Client: What is the target, and what are the two starting sequences?

Consultant: It is an M67 family metallopeptidase from an Anaerolineales bacterium, possibly a single domain of the full protein. M67 enzymes are metal-dependent peptidases. The binder is a minibinder of 88 residues.

Target sequence: MFDFNDLMGPRPTMLQLTATQLAALLSHLRDVLPEEGCGLLAGQNGVVRQVIPVENELHSETRFAMAGSPMVSALVDILKAGWQLSAIYHSHPAGPARLSPTDLAQLSYPDTLQLVVSLAQPDTPDLRAYWVEDGEIEAIPIQIV

Starting binder sequence: MRIRMRVSNDDISLEATLEEDEDGEKTLTVEVEAAEPTEESERLRSSADAIARLFNRNKSVPDIRALVTALAEKYGIDADVTVEEEVD

Co-folded model of the target and the binder:
């Protein structure tokens, strides 16, 4: 029996991106500076298949909220491809790659891996992945292949 | 408060309802009804359910028009759109 209703998969133990996917993600986040950028990572079992930029409707340097119509369209595409939402990503143009108090207070997507990218040093960006469950934060390894 | 949006054709209907309770908590429901269930109508139902669950866990629920329009477009439902708003 095929499970048609599986947008959110189990907690991954690793987030894996190819070098090409990483480059696409960073290109997007750099292009929207000095605003926070955001988007979705589609895939399965922590293995990313597609980087999907989504407009930050707040157009803010310190906060993000994904624009509703593009986000919904992307989620449907993920489901039709038979993939899952592997992570939500966003950038900190001037801050560290950590979930800020604002990020934690406004965590909108529980049970989804959070990829935070610091562009405080744009030529040497810092990437960290976190799983947040029941108020607990766990760092998840990232592998670039 | 309740806002409802419905799109339908002869074979299938899709209806999203956004309700806000007295505490300000919002609940999104999406219902799919098919005259005769098919694999495609069940995929639509499953997609609608998955997305609604994601957004019900979200502190910022998106415009239900974006949801209904995206689902209708992706599954080929010709849109006769009905929007109702109720204030309690």
């Amino acid at each position: 029996m095929f499970d048609f209703n599986d947008l959110m998969g189990p907690r991954p133990t690793m987030l894996q991106l190819t070098a090409t996917q990483l480059a696409a993600l960073l290109s997007h986040l750099r292009d929207v500076l000095p605003e926070e950028g955001c988007g979705l990572l589609a895939g399965q079992n922590g293995v990313v298949r597609q980087v999907i930029p989504v407009e930050n409707e707040l157009h803010s340097e310190t906060r993000f909220a994904m624009a509703g119509s593009p986000m919904v369209s992307a989620l449907v595409d993920i489901l039709k491809a038979g993939w899952q939402l592997s992570a939500i990503y966003h950038s900190h143009p001037a801050g560290p790659a950590r979930l800020s108090p604002t990020d934690l207070a406004q965590l909108s997507y529980p049970d989804t891996l959070q990829l935070v990218v610091s562009l405080a040093q744009p030529d040497t960006p810092d990437l960290r992945a976190y799983w947040v469950e029941d108020g607990e934060i766990e760092a998840i390894p990232i592998q670039i292949v | 408060m309740r806002i409802r949006m419905r799109v339908s054709n002869d074979d299938i209907s899709l209806e999203a309802t956004l309700e806000e309770d007295e505490d300000g908590e919002k609940t999104l429901t999406v219902e799919v009804e098919a005259a005769e269930p098919t694999e495609e109508s069940e995929r639509l139902r499953s997609s609608a359910d998955a997305i609604a669950r994601l957004f019900n866990r979200n502190k910022s629920v998106p415009d239900i028009r974006a949801l209904v329009t995206a689902l209708a477009e992706k599954y080929g439902i010709d849109a006769d759109v009905t929007v109702e708003e109720e204030v309690d």

Client: Where on the target does the binder sit, and how far can I trust the picture?

Consultant: Every structure and every binding outcome we discuss is computed; none is a laboratory measurement, so whether any of these designs really binds is unknown. In the models, the site centres on a target helix running from G68 to K80, whose exposed face mixes nonpolar residues (M71, V72, L75, V76, L79) with polar and charged ones (S69, S73, D77, K80). Beside it lie two target loops, one from D3 to M8 and one from S108 to T112, plus L85 on a strand. The binder lays two helices across this surface. Helix 1 carries S46, A50, I51, R53, L54, F55, R57 and N58; helix 2 carries A66, L67, A70 and K74. A short loop containing K59 and S60 follows helix 1.

Client: Begin with that loop. Is the binding of the S60M mutant stronger or weaker than that of the parent sequence?

Consultant: Weaker, by a large predicted margin, so the starting design remains the parent sequence. S60 makes no steady contact with the target there. With M60 the modelling gives no pose reliable enough to read, so the contacts cannot explain the drop.

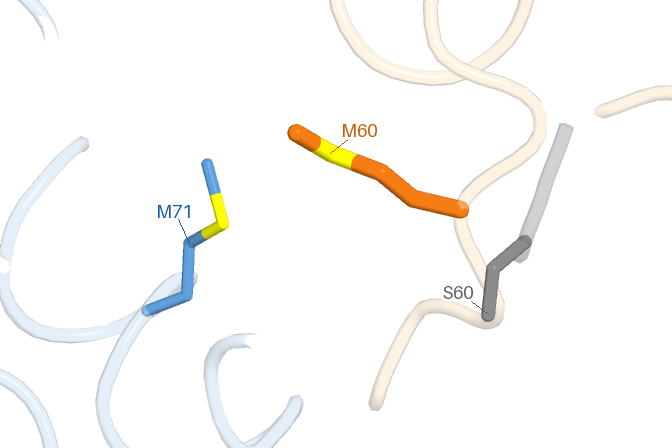
Close-up of S60M, with the old side chain in gray, the new one in orange and the target's M71 in blue. Dashes in these pictures mark polar contacts in a single prediction; some don't hold up in repeat predictions, and the text doesn't count them.

Client: Now the middle of helix 1. How does L54F alter the way the binder recognises the target?

Consultant: Recognition improves in the prediction, and L54F is carried into the parent sequence. L54 sits against the target's L7, L75 and Y109. F54 keeps all three and also reaches M8, M71 and L85. The likely reason is size: the larger aromatic ring covers more of this nonpolar pocket. Nearby, the binder's R57 shifts from P110 to M8 and D111, and S60 now rests against Y109.

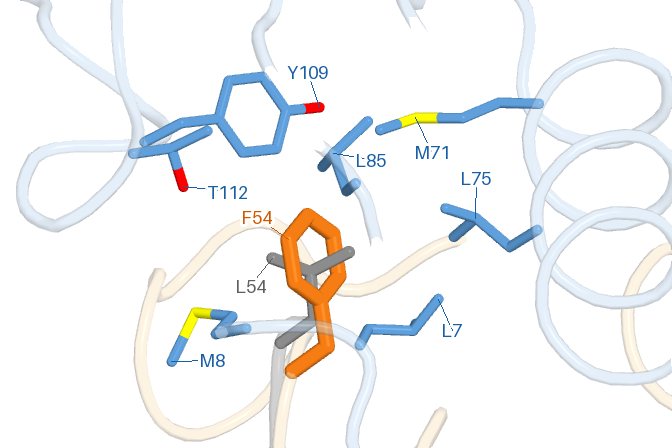
Close-up of L54F, with the target's L7, M8, M71, L75, L85, Y109 and T112 drawn.

Client: One position earlier on the same helix, true or false: relative to the parent sequence, R53E would favor binding to the target.

Consultant: False; predicted binding is about the same, and R53 stays. In the parent sequence R53 forms a salt bridge with the target's D6. E53 carries the opposite charge and cannot keep that bridge; it lies against F4 instead. Other contacts move in both directions: S46 bonds to the backbone of F2, A50 meets D3 and F54 touches F4, while R57 lets go of M8 and D111. These gains and losses may offset one another.

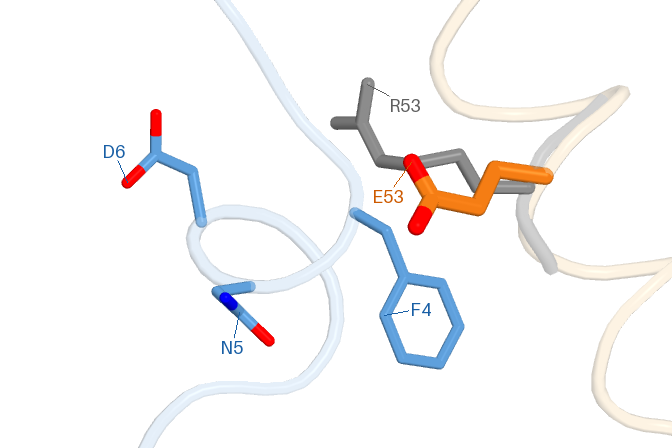
Close-up of R53E, with the target's F4, N5 and D6 drawn.

Client: Back to the loop, then. Does the K59G mutant bind the target less or more avidly than the parent sequence?

Consultant: Equally avidly, as far as the prediction can tell, so K59 is kept. In the original design K59 bonds to the backbone of the target's A105, but in the current parent sequence it has no steady contact. G59 has none either. With little at stake on the target side, a neutral result is unsurprising.

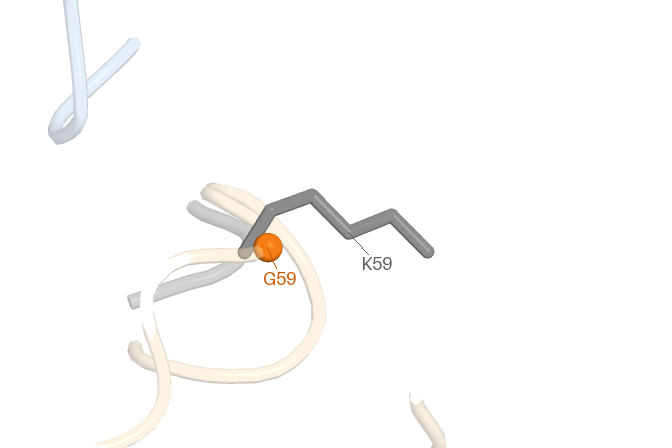
Close-up of K59G, with no target residue close enough to be drawn.

Client: What about the start of helix 1? Is the binding of the R43D mutant stronger or weaker?

Consultant: Stronger, according to the prediction, and R43D joins L54F in the parent sequence. R43 has no steady partner on the target. D43 forms a salt bridge with K80, and the probable reason for the gain is charge: an acid suits a spot beside a lysine, where arginine does not. On helix 2, A70 now also meets S69 and L71 meets V72, while K74 gives up a bond from its backbone to K80.

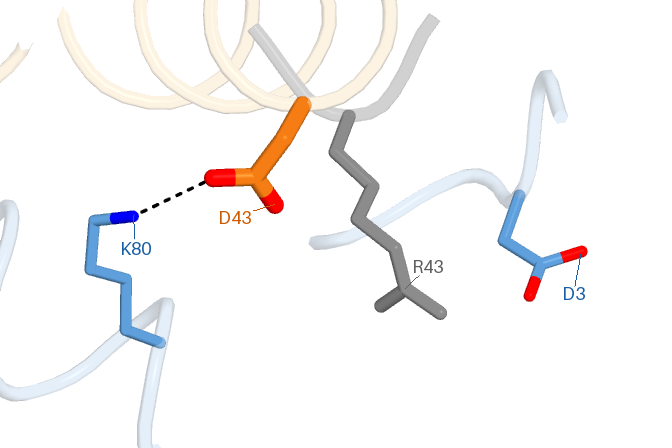
Close-up of R43D, with the target's D3 and K80 drawn.

Client: The parent sequence has changed since we looked at position 60. How does S60M alter recognition in this new setting?

Consultant: Recognition worsens in the prediction, though by less than in the original design, and S60 is retained. This time the pose can be read. S60 rests against the target's Y109; M60 loses that contact and only grazes M71. A plausible reading is that the longer side chain does not fit the space beside Y109.

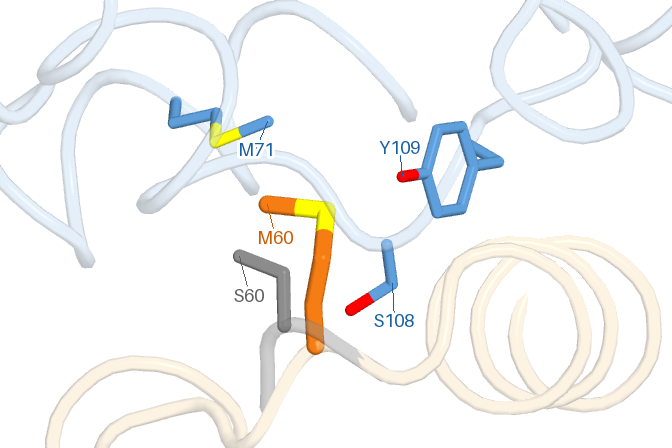
Close-up of S60M, with the target's M71, S108 and Y109 drawn.

Client: Over to helix 2. True or false: A70D would favor binding, relative to the parent sequence.

Consultant: False; it is predicted to disfavor binding, so A70 stays. A70 is a small nonpolar residue lying against the target's S69 and V72. D70 bonds to S73 and also touches V76, yet the mutant loses the salt bridge between D43 and K80, along with F55's contact with M71 and R57's with M8. A charged group is probably a poor match for the valines here, and the new bond does not make up for it.

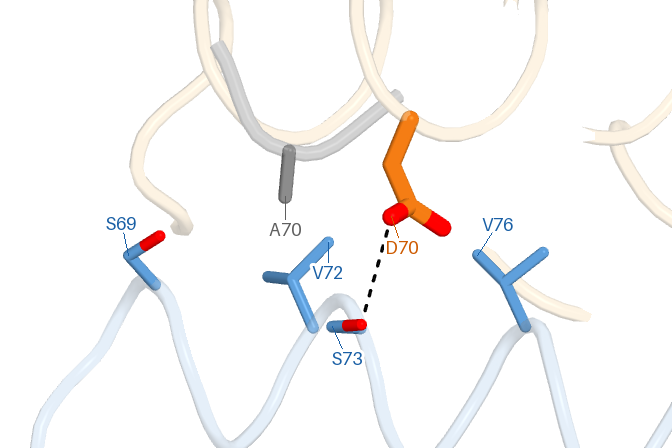
Close-up of A70D, with the target's S69, V72, S73 and V76 drawn.

Client: At the far end of helix 1, does the N58A mutant bind less or more avidly than the parent sequence?

Consultant: Equally avidly, or close to it, in the prediction; N58 is kept. N58 lies against the target's Y109 and its side chain bonds to the backbone of D111. A58 keeps the Y109 contact but is too small and nonpolar to make that bond. The neighbouring K59 gains a backbone-to-backbone bond with S108, which may compensate, while L71 on helix 2 loses its hold on V72.

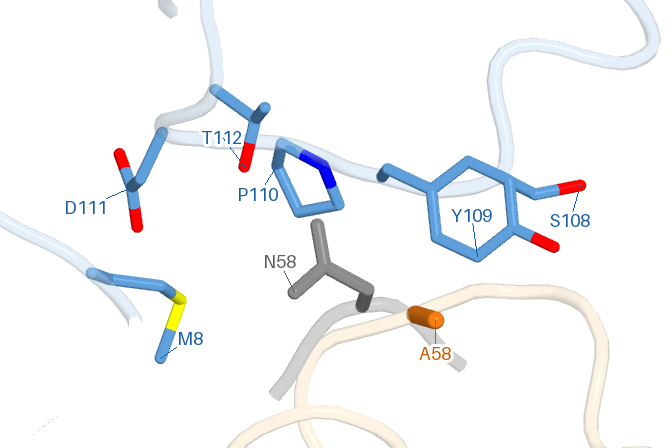
Close-up of N58A, with the target's M8, S108, Y109, P110, D111 and T112 drawn.

Client: You mention L71. Is the binding of the L71G mutant stronger or weaker?

Consultant: Weaker, and the predicted loss is large, so L71 stays. L71 sits on helix 2 against the target's V72. G71 touches nothing steadily, presumably because it has no side chain to fill that space. The damage spreads: D43 loses K80, A70 loses S69, and the binder's Y75 loses V76.

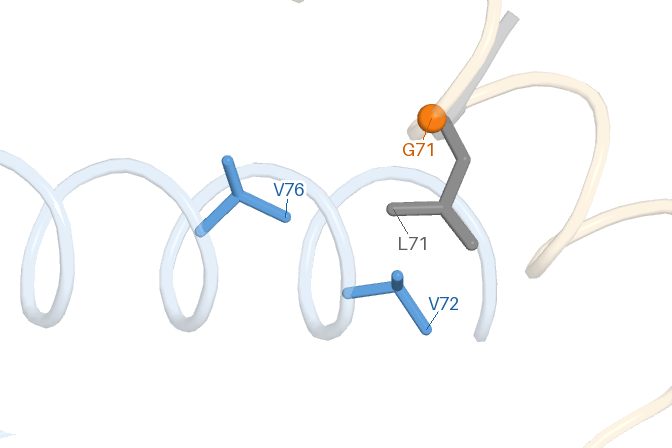
Close-up of L71G, with the target's V72 and V76 drawn.

Client: Position 60 again, with a polar residue. How does S60N alter the way the binder recognises the target?

Consultant: Recognition is essentially unchanged in the prediction, and S60 remains. N60 touches the target's Y109 only lightly, where S60 rests firmly on it, and L71 loses V72. Since asparagine is polar and fairly small, it may simply be easier to accommodate here than methionine.

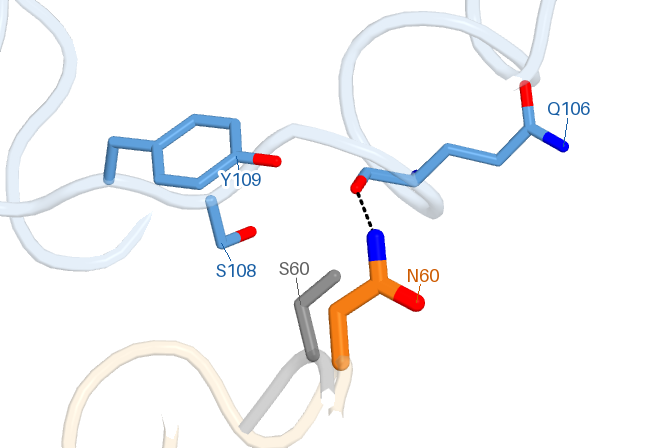
Close-up of S60N, with the target's Q106, S108 and Y109 drawn.

Client: Let's return to position 71. True or false: L71I would favor binding, relative to the parent sequence.

Consultant: False; predicted binding is about equal, and L71 is kept. I71 holds the same contact with the target's V72, as expected from a nonpolar side chain of the same size. Around it, A70 picks up S73 and I51 on helix 1 lets go of L75.

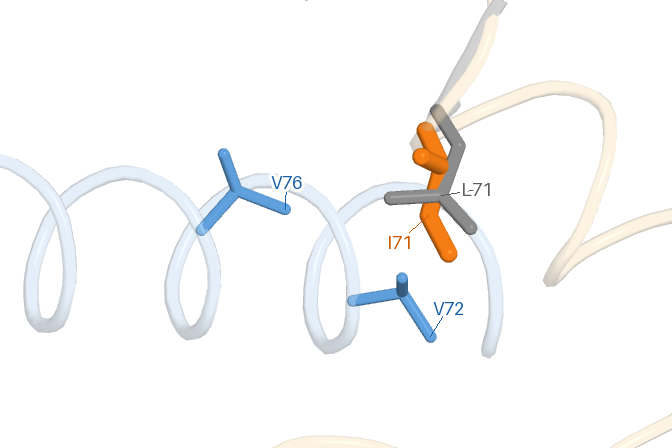
Close-up of L71I, with the target's V72 and V76 drawn.

Client: And with a polar side chain there, does the L71Q mutant bind less or more avidly?

Consultant: Equally avidly, give or take, by the prediction; L71 still stands. Q71 makes only faint contact with the target's V72 and V76. L67 loses V72 and Y75 loses V76, but I51 gains V76 and A70 gains S73. Glutamine is polar but uncharged and about as long as leucine, which may be why the site puts up with it.

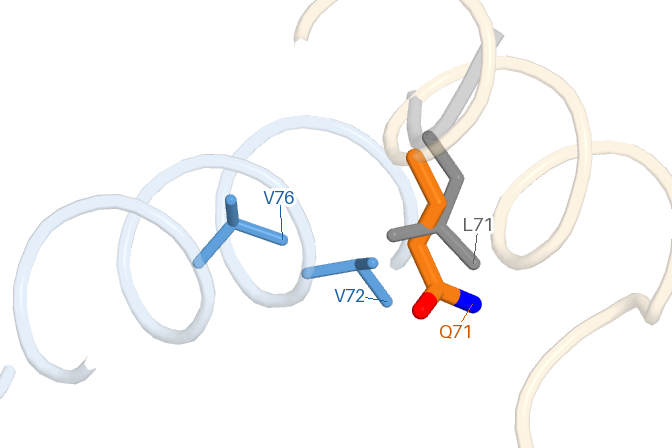
Close-up of L71Q, with the target's V72 and V76 drawn.

Client: Further along helix 2, is the binding of the K74F mutant stronger or weaker than the parent sequence's?

Consultant: Weaker, again by a large predicted margin, so K74 stays. K74 bonds to the target's S73, forms a salt bridge with D77 and lies along V76. F74 keeps V76 and adds K80, but an uncharged ring cannot pair with D77, which probably accounts for much of the loss. Contacts from I51 to L75, A70 to S69 and L71 to V72 disappear as well.

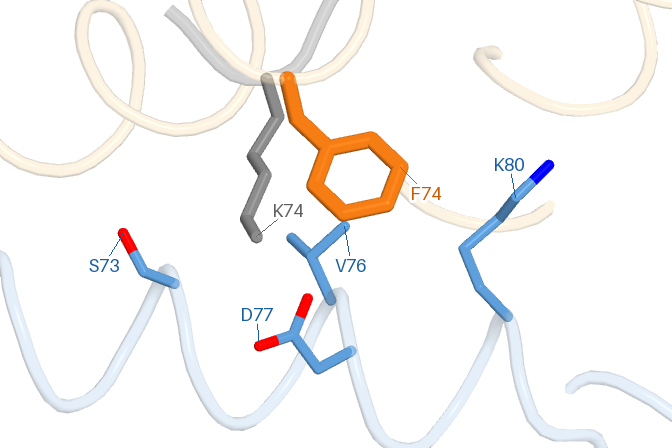
Close-up of K74F, with the target's S73, V76, D77 and K80 drawn.

Client: One more replacement at position 71: how does L71R alter recognition?

Consultant: Recognition worsens greatly in the prediction, and L71 is retained. R71 leaves the target's V72 and lies against V76 instead, while A70 loses S69 and Y75 loses K80. Charge is the likely problem: a positive group gains little from valines, whereas the uncharged glutamine is tolerated.

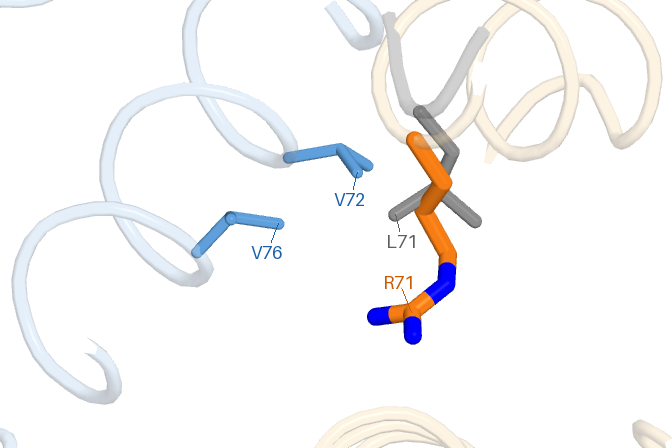
Close-up of L71R, with the target's V72 and V76 drawn.

Client: At the start of helix 2, true or false: A66V would favor binding, relative to the parent sequence.

Consultant: False; the prediction shows binding essentially unaffected, and A66 is kept. Both A66 and V66 sit against the target's G68 and S69. The extra bulk brings no new partner, and K74 loses its packing against S73.

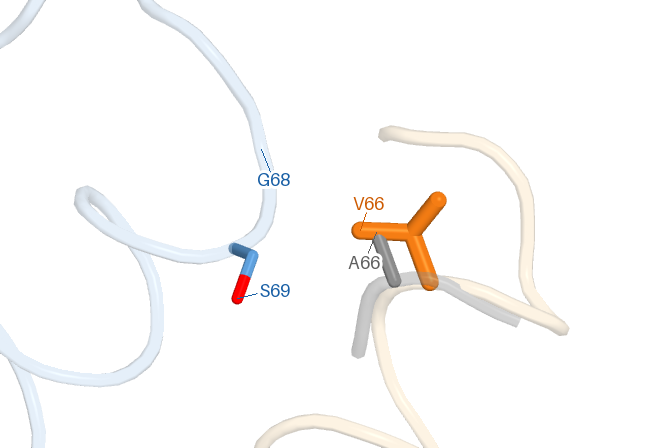
Close-up of A66V, with the target's G68 and S69 drawn.

Client: Next to D43, does the E42V mutant bind less or more avidly than the parent sequence?

Consultant: Equally avidly, within what the prediction can resolve, so E42 stays. Neither E42 nor V42 has a steady contact with the target, which fits the neutral result.

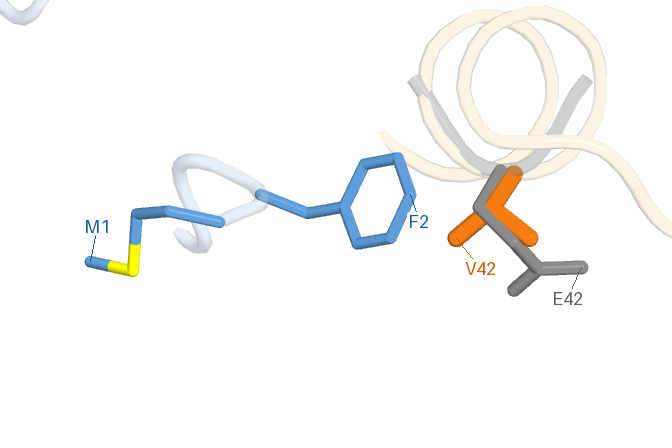
Close-up of E42V, with the target's M1 and F2 drawn.

Client: Which design comes out best overall?

Consultant: The starting design carrying R43D/L54F. Its predicted binding is far stronger than the original's, and its modelled interface is confident.

Best binder sequence: MRIRMRVSNDDISLEATLEEDEDGEKTLTVEVEAAEPTEESEDLRSSADAIARFFNRNKSVPDIRALVTALAEKYGIDADVTVEEEVD

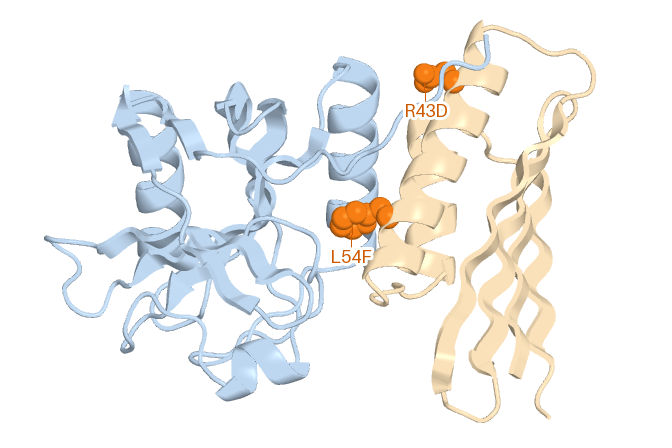
The whole final complex, with the target in pale blue, the binder in pale orange and the side chains that differ from the start as orange spheres.

Client: What, then, does this target want from a binder?

Consultant: The predictions favor a large aromatic side chain at position 54, filling the nonpolar pocket formed by the target's L7, M8, M71, L75, L85 and Y109. They favor an acid at position 43 to meet K80, and a lysine at position 74 to meet D77 and S73; phenylalanine is a poor substitute there.

Helix 2 needs care where it faces V72. Position 71 favors an uncharged side chain with some length: leucine and isoleucine do equally well and glutamine is tolerated, but glycine and arginine are costly. Position 70 favors small, nonpolar alanine over aspartate. In the loop, position 60 accepts serine or asparagine, while methionine is unfavorable in both settings tried.

Other positions look forgiving. R53E, N58A and A66V change little even though those residues touch the target, and K59G and E42V alter residues without steady contacts. A visible contact is therefore not proof of a large contribution. I51, F55, R57 and L67 also line the modelled interface, but with no replacements tried there, their importance remains open.